Biochemist: The target is a bacterial DUF488 family protein: MERVRIRRVYDPVDPDDGARVLVDRLWPRGVKKSALVLDAWEKSVAPSPDLRRWFAHDPSRWRDFSRRYQAELDAGSEAFGRLLGYARRGCLTLLTATRDVEHSHVAVLRDLLNAERAEEERTGERASPVCFAPDEPGADPD

The starting nanobody, numbered sequentially rather than by an antibody scheme, is: DVQLVESGGGLVQPGGSLRLSCAASESDLIFYVMAWYRQGPGEQRELVAVIRVLGKTRYADSVKGRFTISRDNAKNMVYLLMSNLRPEDTAVYYCNRRDADPWGQGTQVTVSS

Structure prediction before any mutation:
């Protein structure tokens, strides 16, 4: 059950997005601030500059990047806590300008947030409907 | 698929201690809530301890204060430190990604005088 998904800042706004939070460190190039519909910009949740430079979007470094980024978040990210707050209240859409979203910090955030929410729901802390269910009649989302 | 391998079980006297280990050979465990389960003879598998992705833990009432779950993400390992063991702790212990197939073979813990 997923409550958190990823969209690019260039994608159309979807009524089912829920909270829309930009998680890039820098504002997206070519996007006017007045044109982007956001509930928040959590730039402090982004990877440290050193980690980002070391990764340099190299897919062969993806596993090591993921571990190092999670360690940064483990060290006490208040911004991660705020993202989890959004995911507890409803659906959360993480926004990024990154092209390869599945090999980026945003994929790490999505997976960690969804894992934490799934466990909260298993323990009965909060029951929630499935976010981002398919709109097509009879279609299997898988 | 993920292969989880439990180890560290054995025969121990009441009041003794053991540390169980859980390793994954092909998957990175850092994105998963991990848990230890146990199954005694003729019993259903029961949840013993949970560790969340950012380290928060939870325990079954029967083991609170005696067992400690931990994880080492750098080594891709999950542990269960069991202290003050009792005969009723005798079971096969399993590590799992929160009740998800497949399950490992488990590691036998036997507490006997």
């Amino acid at each position: 059950m997923e409550r958190v998904r990823i969209r690019r800042v260039y994608d159309p706004v979807d009524p089912d997005d829920g909270a829309r939070v930009l998680v890039d460190r820098l504002w997206p190039r070519g996007v006017k601030k007045s044109a982007l519909v956001l509930d928040a910009w959590e730039k402090s949740v982004a990877p440290s500059p050193d980690l980002r430079r070391w990764f340099a979007h190299d897919p062969s470094r993806w596993r090591d990047f993921s571990r190092r980024y999670q360690a940064e978040l483990d060290a006490g990210s208040e911004a991660f806590g705020r993202l989890l707050g959004y995911a507890r209240r409803g659906c959360l859409t993480l926004l990024t300008a990154t092209r390869d979203v599945e090999h980026s910090h945003v994929a790490v955030l999505r997976d960690l947030l969804n894992a934490e929410r799934a466990e909260e729901e298993r323990t009965g802390e909060r029951a929630s409907p499935v976010c981002f269910a398919p709109d097509e009649p009879g279609a299997d989302p898988d | 698929d993920v292969q989880l391998v439990e180890s560290g079980g054995g025969l121990v006297q009441p009041g003794g201690s053991l540390r169980l280990s859980c390793a994954a050979s092909e998957s990175d465990l850092i994105f998963y809530v991990m848990a230890w389960y146990r199954q005694g003879p003729g019993e259903q598998r029961e949840l013993v301890a949970v560790i969340r992705v950012l380290g928060k833990t939870r325990y079954a009432d029967s083991v609170k204060g005696r067992f400690t779950i931990s994880r080492d993400n750098a080594k891709n390992m999950v542990y269960l430190l069991m202290s003050n063991l009792r005969p009723e702790d005798t079971a096969v212990y399993y590590c799992n990604r929160r009740d998800a197939d497949p399950w490992g073979q488990g590691t036998q813990v036997t507490v006997s005088s």

Structural biologist: Every structure and effect on binding discussed here is computed, not measured.

Biochemist: Binder V50, in CDR2, only grazes target E119. Is the V50->A variant predicted to bind less or more avidly than the starting design?

Structural biologist: Far less avidly. No reliable binding pose emerges, which so slight a contact doesn't explain. Perhaps valine helps support the binder's own structure.

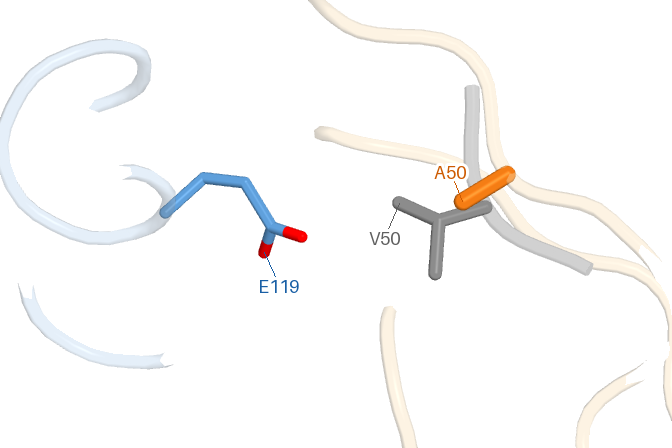
V50->A is shown near target E119, with the old side chain gray, the new one orange and the target blue. Each close-up shows one of several predicted models, with close polar atoms joined by dashes; a bond that most other predictions lack is treated as absent in the text.

Biochemist: Binder S27 in CDR1 brushes target R63, and binder L54 in CDR2 rests against target D74 and F80. Is S27->H/L54->R predicted to bind more strongly?

Structural biologist: No, it appears to bind far more weakly and can't be placed with confidence. Arginine may be too long and polar beside target F80, though either mutation could be responsible.

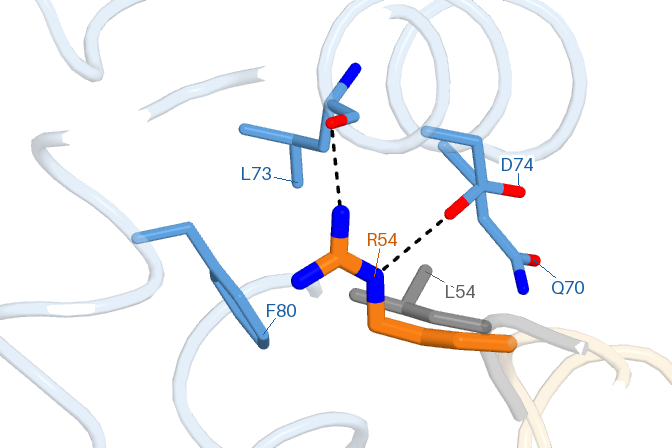
L54->R is shown with target Q70, L73, D74 and F80.

Biochemist: In CDR2, binder R52 lies against target E116 and E119 and forms salt bridges with E116 and E125. Binder V53 touches target L112 and has a backbone hydrogen bond to Q70. After R52->K/V53->F, how well does it bind?

Structural biologist: Probably much less well, with no dependable pose predicted. Lysine keeps the charge, so I suspect crowding by phenylalanine, but this pair doesn't separate them.

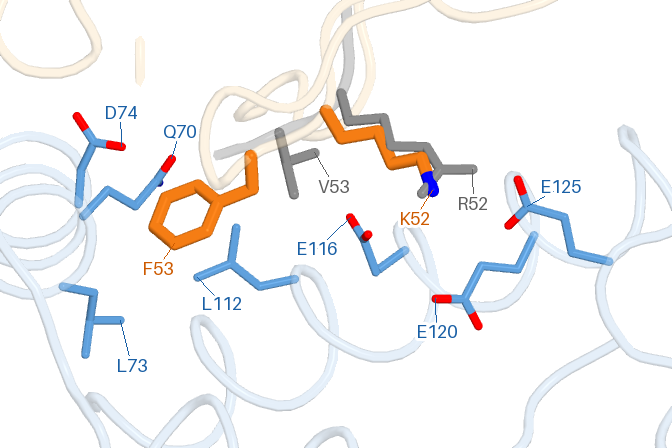
R52->K/V53->F is shown with target residues including Q70, L112, E116 and E125.

Biochemist: Binder D28 in CDR1 pairs with target R63 and R67. Binder R98 in CDR3 pairs with target E119 and lies against the like-charged R122. Does D28->F/R98->Q make it stick better?

Structural biologist: No, predicted binding is far worse, and no convincing complex forms. Both mutations remove charges that made salt bridges, a plausible cause.

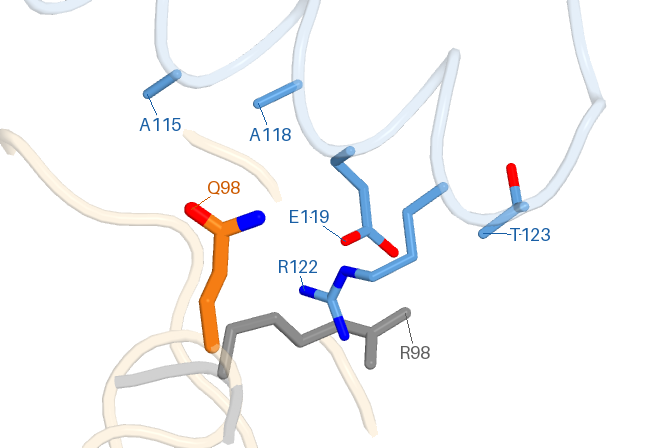
R98->Q is shown with target residues including E119, R122 and T123.

Biochemist: R52->N/R98->H replaces two binder arginines that touch target E119. Is binding expected to be less or more avid?

Structural biologist: Far less avid, with an uncertain modelled placement. These shorter, largely neutral side chains probably can't replace the arginines' pairing with the target's glutamates.

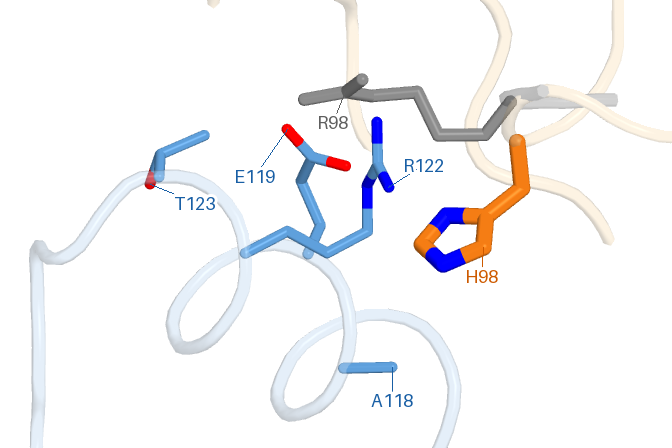
R98->H is shown with target A118, E119, R122 and T123.

Biochemist: Returning to binder L54, against target D74 and F80, is L54->I predicted to bind more strongly?

Structural biologist: Yes, it appears to bind far more strongly, and it becomes the parent. I54 keeps those neighbours and adds target L73 and a backbone hydrogen bond to E116. Binder V53 now reaches target A115, while binder G55 and framework N73 gain hydrogen bonds to target D74 and Q70, respectively. Binder I30 loses its backbone bond to Q70. Isoleucine branches closer to the backbone, which may seat the loop more snugly on this partly hydrophobic patch.

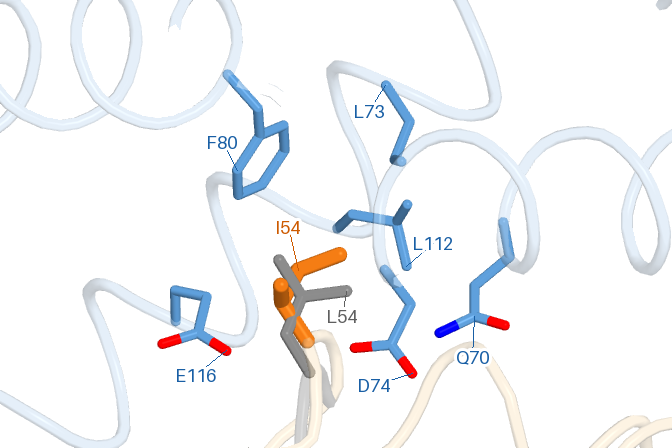
L54->I is shown with target residues including L73, D74, F80 and E116.

Biochemist: In this parent, R52 pairs with target E116, E120 and E125, and binder G55 has a backbone hydrogen bond to target D74. After R52->K/G55->T, how well does it bind?

Structural biologist: Probably better than before, by the prediction, so both mutations carry forward. K52 keeps only the E116 salt bridge. T55 retains the backbone bond and adds a hydrogen bond to D74, and binder F31 picks up contact with target L112. Threonine's hydroxyl suits a carboxylate, which may contribute.

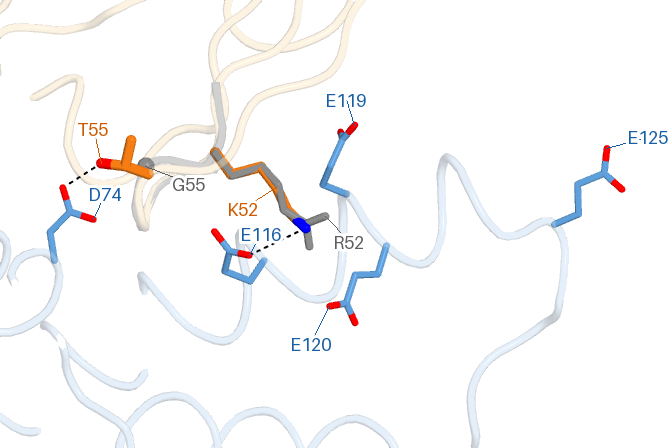
R52->K/G55->T is shown with target D74, E116, E119, E120 and E125.

Biochemist: Binder K52 lies against target E116 and E119. Does reverting it, K52->R, make the binder stick better?

Structural biologist: No, predicted binding stays roughly where it was, and the parent keeps lysine. Arginine regains a salt bridge to target E120 without evident benefit. Either positive residue seems to serve, which points to T55 as the source of the preceding gain.

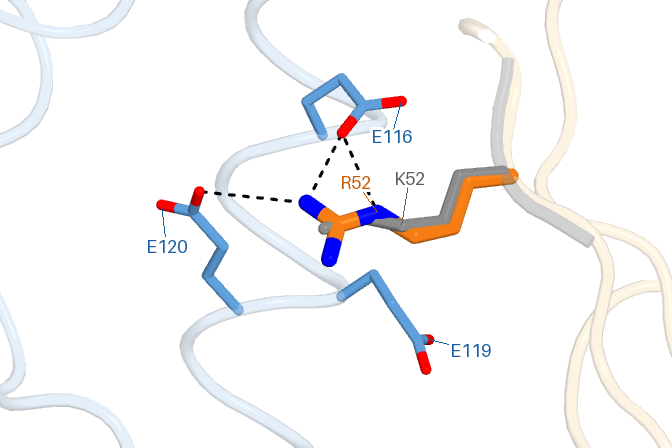
K52->R is shown with target E116, E119 and E120.

Biochemist: Binder I54 nestles against target L73, D74 and F80. Should we expect I54->Y to bind less or more avidly than the parent?

Structural biologist: Far less avidly, with no trustworthy pose computed. Together with the arginine variant, this suggests the site prefers a compact hydrophobic side chain.

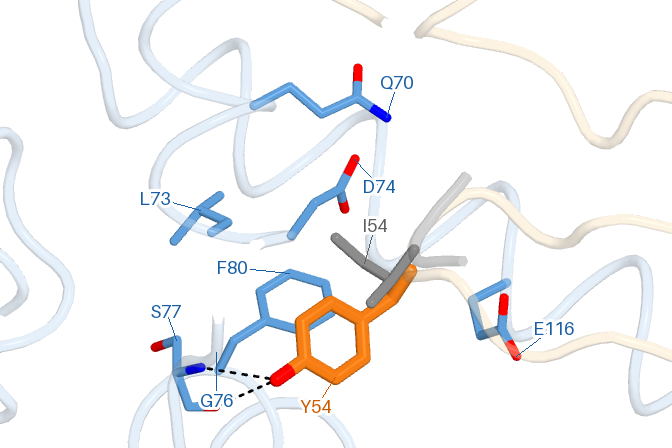
I54->Y is shown with target residues including L73, D74, S77 and F80.

Biochemist: Binder E26 in CDR1 skims target R63, and binder T55 hydrogen bonds to target D74. Is E26->Q/T55->Y predicted to bind more strongly?

Structural biologist: No, it appears to bind far more weakly. Q26 has no lasting target contact. Y55 leans on D74 and keeps the backbone bond, but loses threonine's additional hydrogen bond. That loss may matter, although removing the negative charge near target R63 could too.

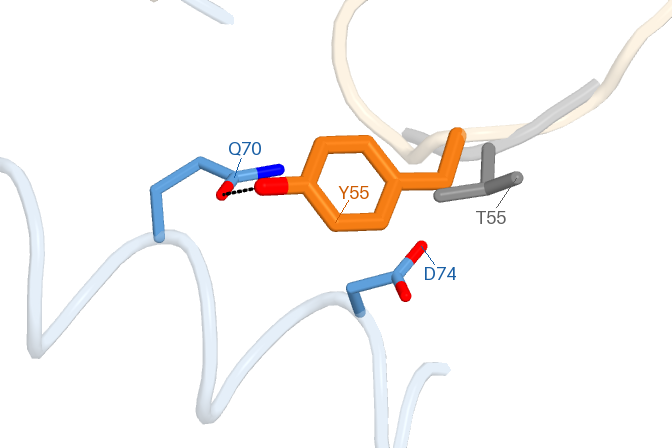
T55->Y is shown with target Q70 and D74.

Biochemist: Binder F31 in CDR1 sits among target S66, V108, D111 and L112, while binder R98 pairs with target E119. After F31->L/R98->K, how well does it bind?

Structural biologist: Probably much less well, and the prediction finds no secure pose. Leucine may underfill the ring's space, or lysine may fail to reproduce arginine's contacts. Neither is isolated here.

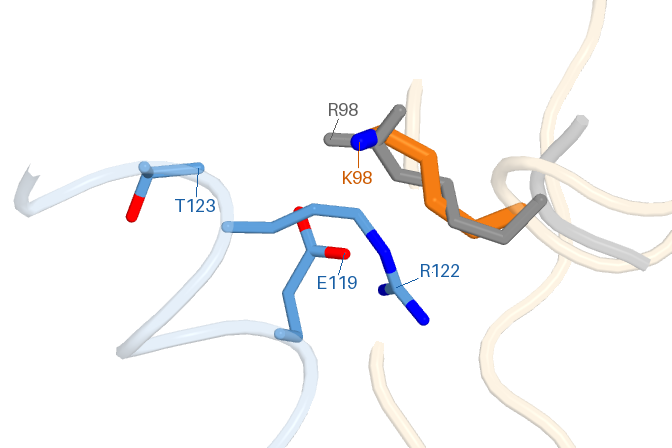
R98->K is shown with target E119, R122 and T123, the variant overlaid on the parent's pose.

Biochemist: Binder D28 forms salt bridges with target R63 and R67. Does D28->Y alone make it stick better?

Structural biologist: No, predicted binding is much worse, without a credible pose. As the phenylalanine variant hinted, an aromatic ring seems a poor substitute for a negative charge beside these arginines.

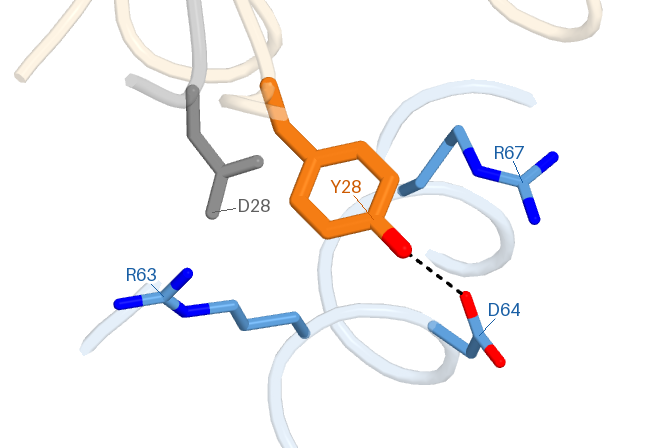
D28->Y is shown with target R63, D64 and R67.

Biochemist: Binder R98 pairs with target E119 but sits close to the target's positive R122. Is R98->W predicted to bind less or more avidly?

Structural biologist: Far less avidly. In the model, tryptophan contacts target E119, R122 and T123 but cannot form the salt bridge. Binder K52 gains salt bridges to target E119 and E120 while losing its packing against E119, and binder V53 loses target A115. Arginine's pairing apparently outweighs any repulsion from R122, though the shifts in CDR2 may also count.

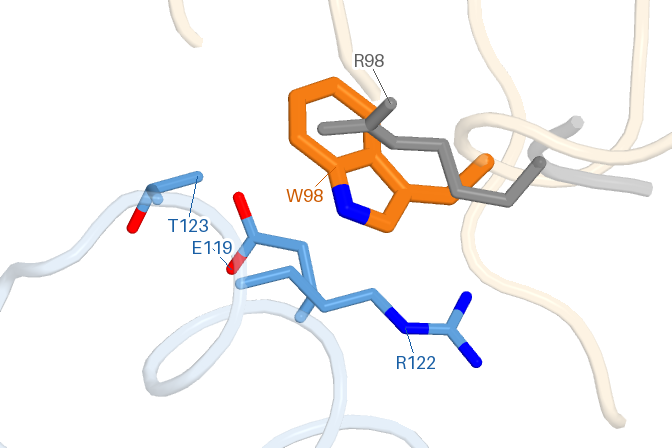
R98->W is shown with target E119, R122 and T123.

Biochemist: Binder E26 only just reaches target R63, and binder V33 in CDR1 rests on target A115 and E119. Is E26->D/V33->R predicted to bind more strongly?

Structural biologist: No, it appears to bind far more weakly, and its placement is unresolved. Arginine might be too bulky there despite the nearby glutamate, but I can't exclude an effect of the shorter acid at 26.

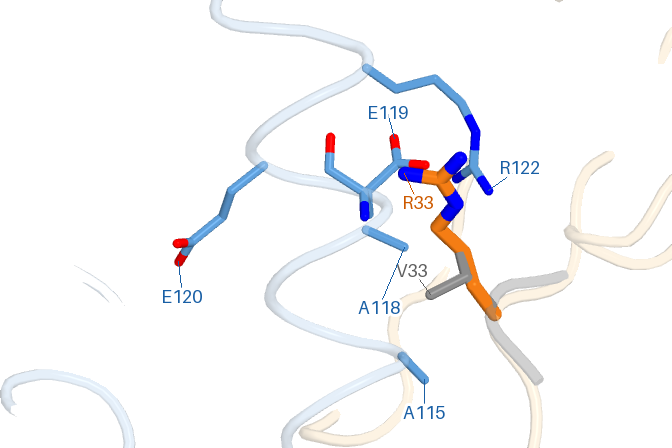
V33->R is shown with target residues including A115 and E119, the variant overlaid on the parent's pose.

Biochemist: Binder S27 has only a glancing contact with target R63. After S27->R, how well does it bind?

Structural biologist: Probably about as well as before, so the parent keeps serine. The modelled arginine makes no persistent target contact, suggesting that this position lies at the interface's edge.

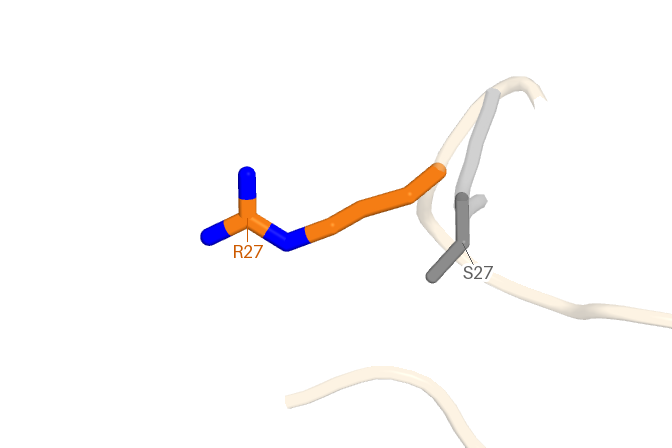
S27->R is shown with the parent overlaid on the variant's pose and no target residue close enough to draw.

Biochemist: Which design comes out best overall?

Structural biologist: The one carrying R52->K/L54->I/G55->T. It is predicted to bind far better than the start, with moderate confidence in its interface: DVQLVESGGGLVQPGGSLRLSCAASESDLIFYVMAWYRQGPGEQRELVAVIKVITKTRYADSVKGRFTISRDNAKNMVYLLMSNLRPEDTAVYYCNRRDADPWGQGTQVTVSS

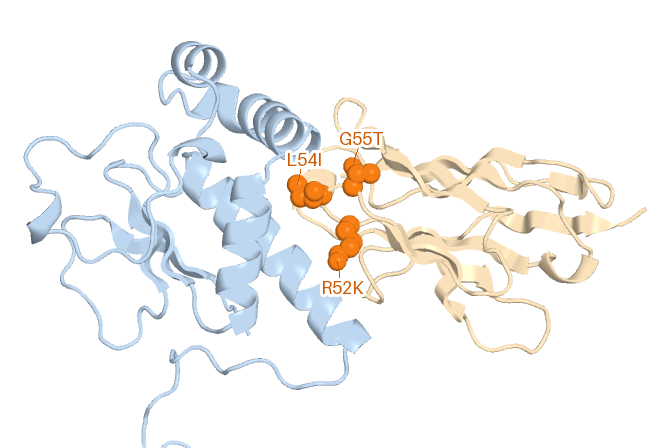
The whole final complex is shown with the target pale blue, the binder pale orange and the side chains changed by R52->K/L54->I/G55->T as orange spheres.

Biochemist: What does this target want from a binder?

Structural biologist: The predictions favor close hydrophobic packing on its helices, flanked by complementary charges. Binder F31 supplies an aromatic ring against target V108 and L112, binder V33 and V53 fit compactly against target A115, and binder I54 meets target L73 and F80, where even leucine fares much worse. Binder position 55 favors a small hydrogen bond donor, threonine, for target D74.

For charge, they favor an acid at binder 28, facing target R63 and R67. Opposite target E116 and E119, they favor lysine or arginine at binder 52 and arginine at 98. Binder R58 also pairs with E119, though no variant probes it.

They argue against shrinking binder V50 or putting aromatic rings at 28, 54 or 98. Bulky residues at 33, 53 and 55, and a smaller one at 31, also look risky, but that evidence comes only from paired mutations.